# Reshaping a minibinder for a SnoaL-like protein

The starting design is a 63-residue minibinder that lays two helices across the strands of a SnoaL-like domain-containing protein from Actinomycetota. All structures and binding outcomes here are computed, not measured in a laboratory.

Target sequence: MDEQRLRAWVAAYERAWRTPGTEVLGELFTADATYRQTPYREPVRGLPAIARMWEAERAGPDEVFRMTGEPVALDGDTAVVRVEVSYGEPVRQEYRDLWVIRFAGDGRCRAFEEWPFWPEKSHRPD

Starting design: SAEYERMRRAVNEVLAVLRRIQRKRGARMEEIEGDAEFEGEYRKLRRGYDELQEYIDLFEAML

The predicted pose of the binder on its target:
């Protein structure tokens, strides 16, 4: 895995989130991949379970969001990416997410783990 | 509890990744420090080293 391929995978993740349905997930994740949304619970395992989680997390076809991803670290098959997400126009919600991604030899993710961080205080008008 | 044990395990796993990469950056920095040919690489490594330290501190505080 190199930085160019990592950036392509992150872009593909964003496209998958914007794409109705879950058929594209097989291009991002291995069949038995794990997806950890929180360190307090067991990860979701396997594409069918990841697809159910994916649908449950999306707000719908009218969801407005922006996403950027910057590689923080890459070592072998393991990547760390800083992701910033904002929702709404004008922006109503935003957060910073840290992804820890472990890749399979074919470039699909075999283990995905996210650590969301919300800003301390609102930058919204009072 | 089982959920806190899972959280601590996950934190330690992330720390292991971050620390491993930071050590590699530090070793390369030592190798090229003071070499004008690699000054640009050194500065990029230094920024990356410092950024990793911020995340390491953040995750260590969760333990």
């Amino acid at each position: 895995m190199d930085e160019q391929r990592l950036r392509a995978w992150v872009a593909a993740y964003e496209r998958a989130w914007r794409t109705p349905g879950t058929e594209v997930l097989g291009e991002l994740f291995t069949a038995d991949a794990t997806y950890r949304q929180t360190p307090y619970r067991e990860p979701v395992r396997g594409l069918p379970a990841i697809a159910r989680m994916w649908e449950a997390e999306r707000a719908g076809p009218d969801e407005v969001f922006r996403m950027t991803g910057e590689p923080v670290a890459l070592d072998g098959d393991t990547a760390v990416v800083r992701v910033e997400v904002s929702y709404g126009e004008p922006v109503r919600q935003e957060y910073r997410d840290l992804w820890v991604i472990r890749f399979a030899g074919d470039g699909r993710c075999r283990a995905f783990e996210e650590w969301p961080f919300w800003p301390e205080k609102s930058h919204r008008p009072d | 509890s089982a959920e806190y044990e899972r959280m601590r395990r996950a934190v330690n796993e992330v720390l292991a990744v971050l620390r491993r990469i930071q050590r590699k950056r530090g070793a390369r920095m030592e190798e090229i420090e003071g070499d004008a040919e690699f000054e640009g690489e050194y500065r990029k490594l230094r920024r990356g080293y410092d950024e990793l330290q911020e995340y390491i501190d953040l995750f260590e505080a969760m333990l």

On the binder's first helix, A10, V11 and V14 gather around target W115. R6 forms a salt bridge with target E42, and R20 and K24 pair with target D75. On the second helix, Y55, L58, F59 and M62 cover a hydrophobic patch of target V72, L98, W115 and F117, while E51 pairs with target R82.

Each step makes one or more swaps in the parent, the best binder design so far.

## Step 1: E51→T and Y55→F

Is this pair an upgrade over the parent?

Result: No, it is a predicted downgrade. In the parent, E51 pairs with target R82, and Y55 rests against target V72 and L98. The swaps remove a charge and a hydroxyl, but the variant cannot be placed reliably, so its contacts are unknown.

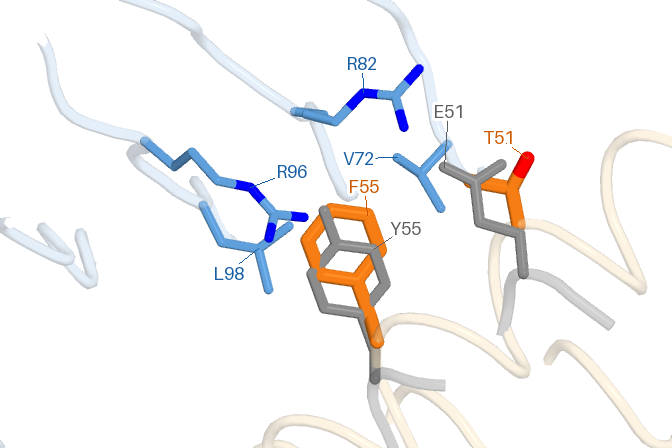
E51→T and Y55→F near target V72, R82, R96 and L98, with old side chains gray, new ones orange and target residues blue. Here and below, any dashes link polar atoms that lie close in one sampled model; the discussion ignores those that don't recur across predictions.

## Step 2: R6→Q, R20→E, R25→K and Y55→N

Which tag fits this variant: better, worse or tie?

Result: Worse, and by a large predicted margin. The parent's R6 and R20 pair with target E42 and D75, R25 hydrogen-bonds to the backbone of target V72, and Y55 covers hydrophobic surface. No dependable placement emerges for the variant. Putting an acid near target D75 and losing a ring may both hurt, but neither is isolated.

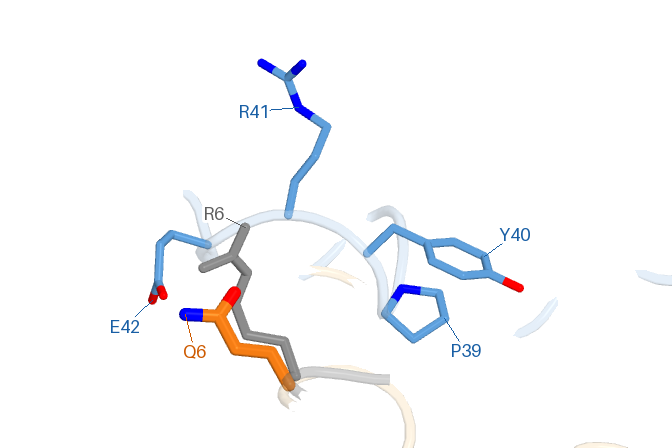
R6→Q near target P39, Y40, R41 and E42, with the variant laid onto the parent's pose.

## Step 3: E3→L and M62→R

What do these swaps do to binding?

Result: They are predicted to impair it severely. Binder E3 only grazes target P39 and Y40, whereas M62 lies against target W115. A charged arginine may suit that hydrophobic spot poorly, though the variant's position is too uncertain to tell.

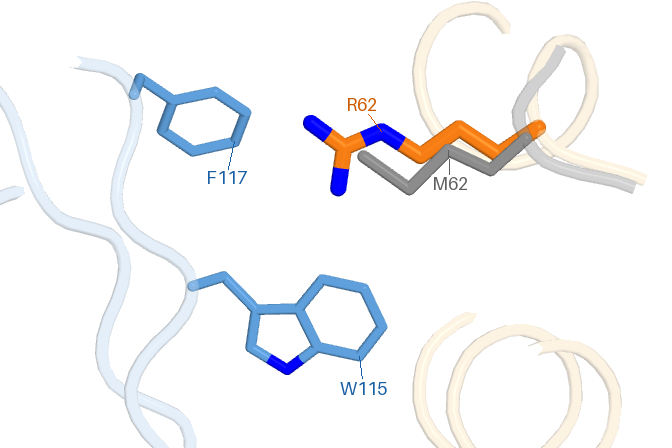
M62→R beside target W115 and F117.

## Step 4: E33→K, E39→A, G40→R and F59→L

Would I regret ordering this variant?

Result: Probably; predicted binding gets worse. Of these positions, only F59 consistently touches the target, at its L98 and W115. The variant has no trustworthy placement, so the smaller leucine cannot be blamed over the accompanying charge changes.

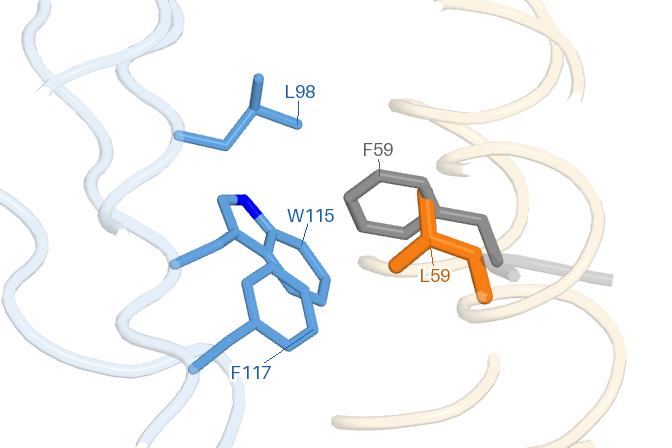
F59→L beside target L98, W115 and F117.

## Step 5: R47→K

What is the call on R47→K: keep, cut or indifferent?

Result: Indifferent; computed binding is about flat. Neither side chain makes lasting contact with the target, and the positive charge is preserved. The starting design remains the parent.

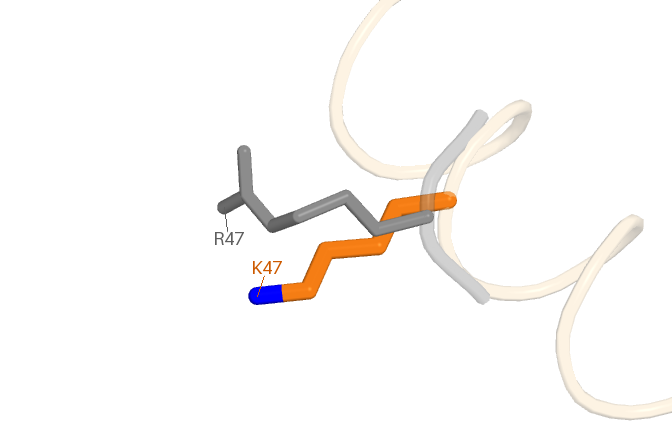
R47→K, with no target residue near enough to draw.

## Step 6: I21→L and F59→H

Do these swaps upgrade the parent?

Result: Yes, they are a predicted upgrade, and both carry forward. L21 keeps isoleucine's contacts with target A73 and D75 and also reaches target V80. H59 stays on target W115 while trading target L98 for F117.

Elsewhere, K44 gains a salt bridge to target E3, A10 meets target P39 and R25 meets target A73, while V14 and V17 lose target V100 and T78, respectively. The binder seems to settle differently, and neither swap can take the credit alone.

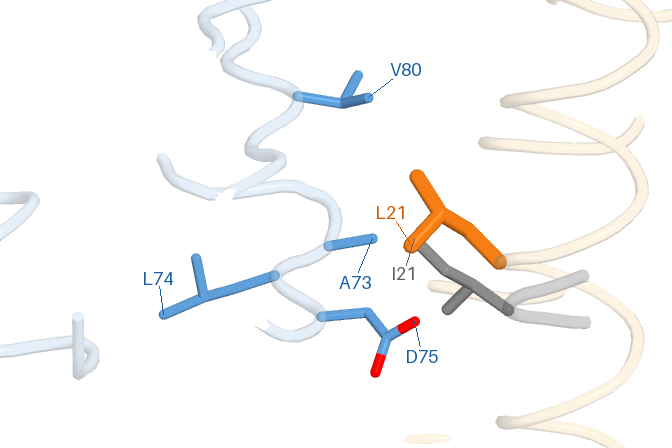
I21→L among target A73, L74, D75 and V80.

## Step 7: V14→A, V17→W, K24→Y and K44→H

Is this variant better, worse or a tie?

Result: Far worse, as modelled. In the parent, V14 touches target W115, V17 skims the surface, and K24 and K44 pair with target D75 and E3. Lost charges, a cavity at 14 or crowding at 17 could each contribute, but the variant's fit is unresolved.

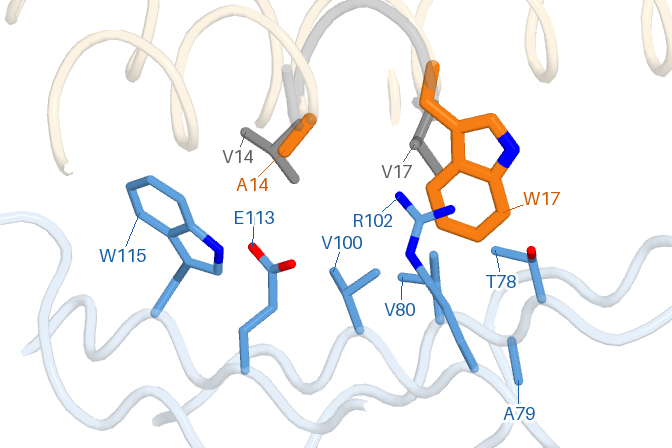
V17→W and V14→A near target T78, V80, V100, R102 and W115, with the variant laid onto the parent's pose.

## Step 8: R25→H

How does R25→H affect binding?

Result: It greatly enhances predicted binding and joins the parent. Arginine hydrogen-bonds to the backbone of target V72 and leans on target A73, while the shorter histidine only brushes them. That hydrogen bond appears dispensable, but the contacts do not explain the gain.

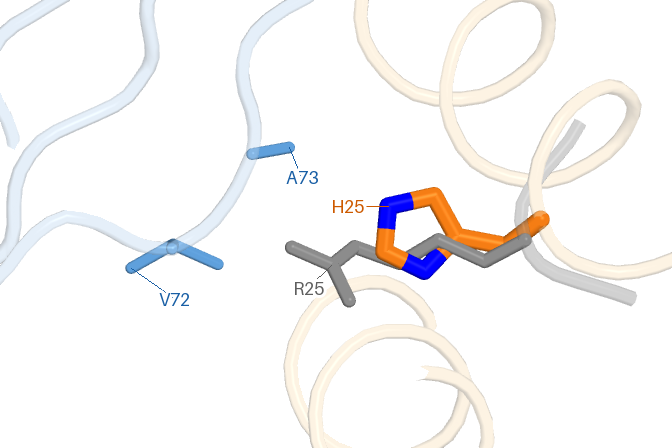
R25→H beside target V72 and A73.

## Step 9: E54→P

Is E54→P an order I would regret?

Result: Not really; expected binding is about unchanged, and the parent stays. Neither residue holds a contact with the target. L21 shifts from target A73 to T78, R20 loses its salt bridge to target D75, and E51 leaves target V72. Proline usually disrupts helices, so its tolerance here should not be generalized.

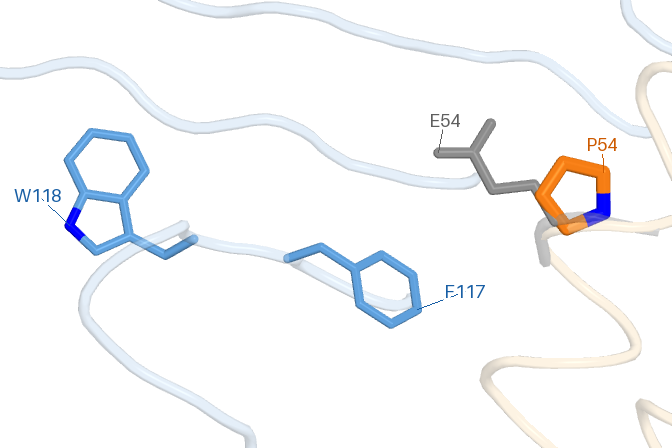
E54→P with target F117 and W118.

## Step 10: A27→K

Keep, cut or indifferent for A27→K?

Result: Indifferent; predicted binding is essentially level, so the swap is not adopted. Neither alanine nor lysine engages the target from this spot on the first helix, which probably leaves the new charge without a partner.

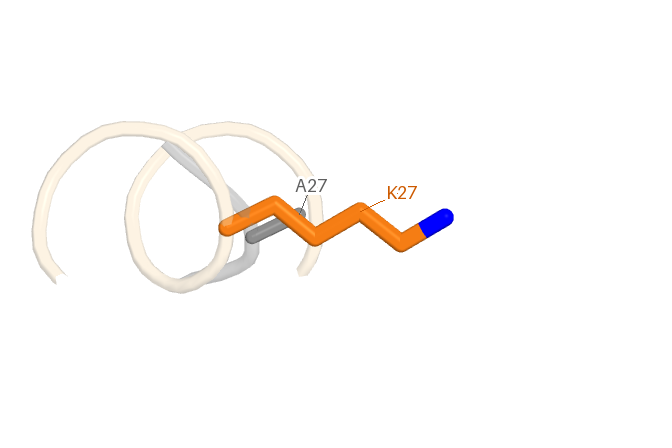
A27→K, with no target residue close enough to show.

## Step 11: R47→K and Y55→F

Is this combination an upgrade?

Result: No, it is a steep predicted downgrade. The parent's Y55 sits against target V72, L98 and F117, while R47 is off the interface. The variant cannot be positioned with confidence. Since R47→K alone is neutral in step 5, suspicion falls on Y55→F.

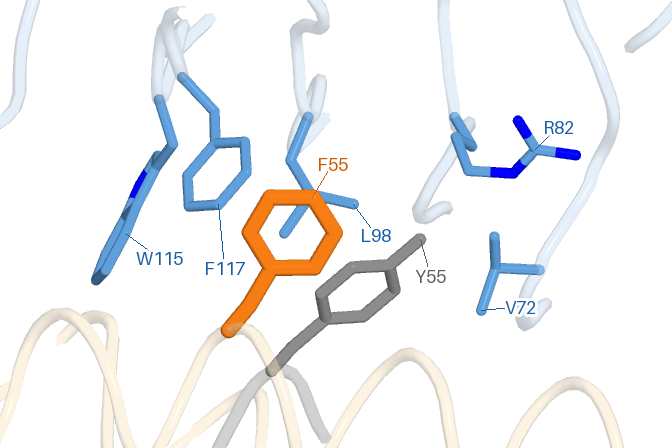
Y55→F among target V72, R82, L98, W115 and F117.

## Step 12: E5→R, F38→H, E51→T and H59→L

Better, worse or tie for this set?

Result: A predicted tie, so the parent stands. Positions 5 and 38 stay off the interface. T51 still touches target V72 and R82 but lacks the salt bridge, while L59 adds target F117 to histidine's contact with target W115. A loss at 51 and a gain at 59 may cancel.

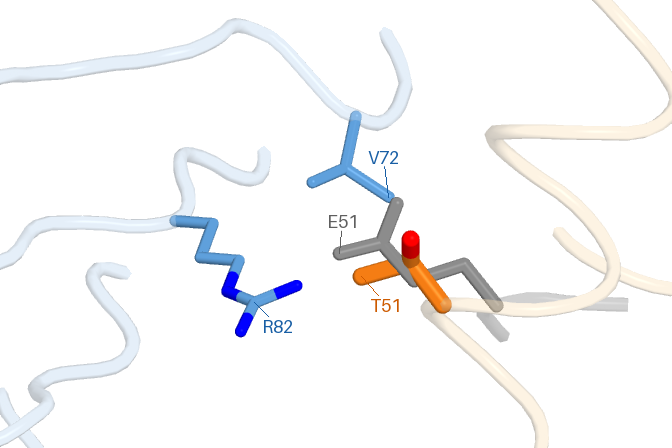
E51→T beside target V72 and R82.

## Step 13: Y55→F

What does Y55→F do by itself?

Result: It sharply impairs modelled binding. Without its hydroxyl, the ring keeps target L98 but leaves target V72 and F117 for R82. M7 also loses its backbone hydrogen bond to target P39, and new contacts appear with target H123 and P125. In this parent, the small change seems to shift the whole binder unfavorably.

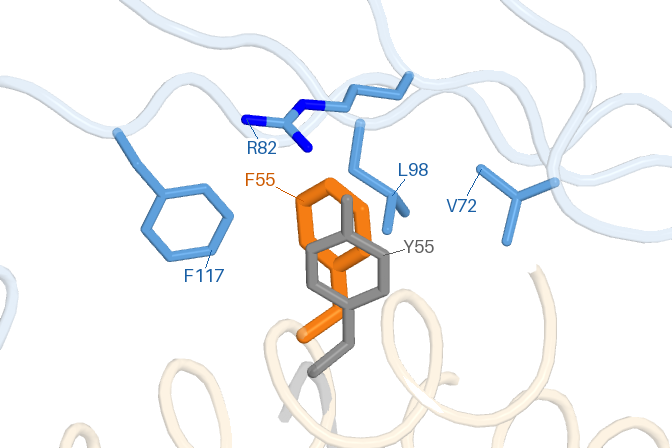
Y55→F near target V72, R82, L98 and F117.

## Step 14: E51→F

Would I be sorry to order E51→F?

Result: Probably; computed binding gets worse. Phenylalanine still meets target V72 and R82 but cannot form the salt bridge. L52 also loses target A73, and Y55 loses target V72. The same losses accompany T51 in step 12, where other swaps may compensate.

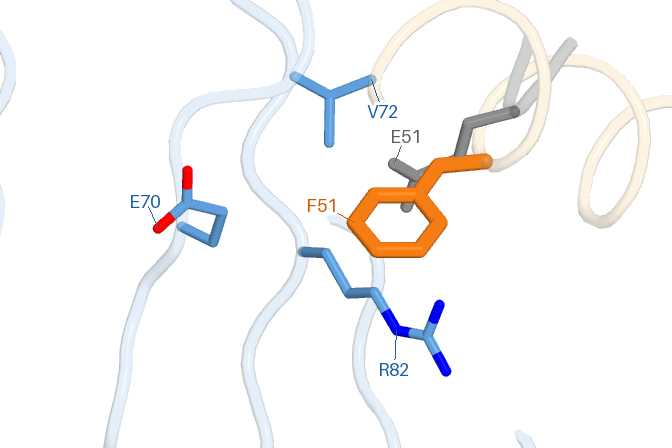
E51→F near target E70, V72 and R82.

## Step 15: L21→I, R43→Q, Y55→F and H59→L

What is the call on this set: keep, cut or indifferent?

Result: Keep; predicted binding improves, and this becomes the parent. I21 retains target D75 but loses target A73, and position 43 remains off the interface. F55 gives up target V72, holds target L98 and F117, and adds target R82 and R96. L59 touches target F117 as well as W115.

The swap that hurts in step 13 is thus acceptable in this company. L59, one helical turn away, may help the ring settle, but no variant isolates that effect.

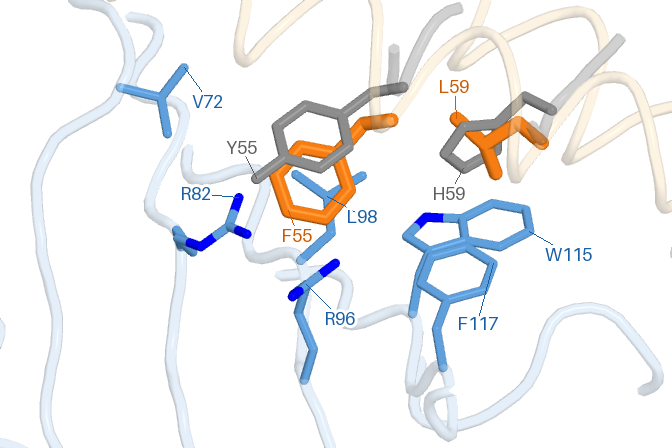
Y55→F and H59→L among target V72, R82, R96, L98, W115 and F117.

## Step 16: A10→V

Is A10→V an upgrade over the parent?

Result: No, it is a predicted downgrade. Valine keeps alanine's contacts with target P39 and W115 and adds target R36, but M7 loses its backbone hydrogen bond to target P39. The branched side chain may hold the helix away from that loop.

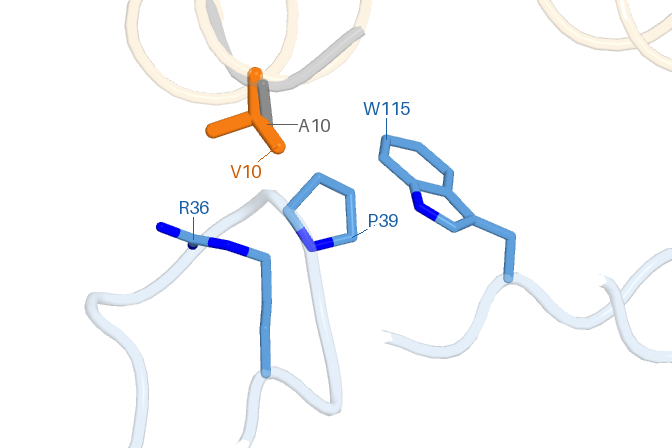
A10→V beside target R36, P39 and W115.

## The final design

The best design comes from step 15. It differs from the start by R25→H, R43→Q, Y55→F and F59→L, with position 21 back to isoleucine. It is predicted to bind far better than the start, and its interface is modelled with confidence.

Final design: SAEYERMRRAVNEVLAVLRRIQRKHGARMEEIEGDAEFEGEYQKLRRGYDELQEFIDLLEAML

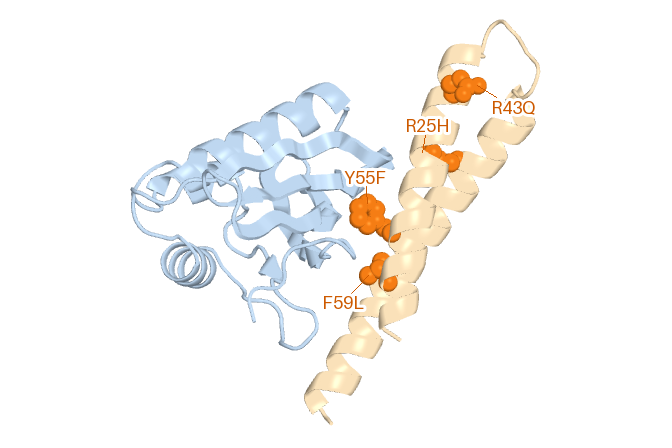
The whole final complex, with the target pale blue, the binder pale orange and side chains that differ from the start as orange spheres.

## What this target wants

The predictions favor hydrophobic cover over target L98, W115 and F117, supplied by A10, V11, V14, F55, L58, L59 and M62, with L18 on target V80. Alanine is favored over valine at 10, probably because it lets the first helix approach target P39. At 55, phenylalanine fares well only alongside I21, Q43 and L59; otherwise tyrosine looks safer.

Around that core, the predictions favor complementary charges: R6, K24 and K44 facing target E42, D75 and E3, respectively, and E51 and E54 facing target R82, with E54 also reaching target R96. Histidine is strongly preferred to arginine at 25.

They argue against extra bulk at 10, phenylalanine at 51 and removing the hydroxyl of Y55 in isolation. Less certainly, because those swaps come in groups, they also discourage a charge at 62 and stripping the basic residues that face the target's acids.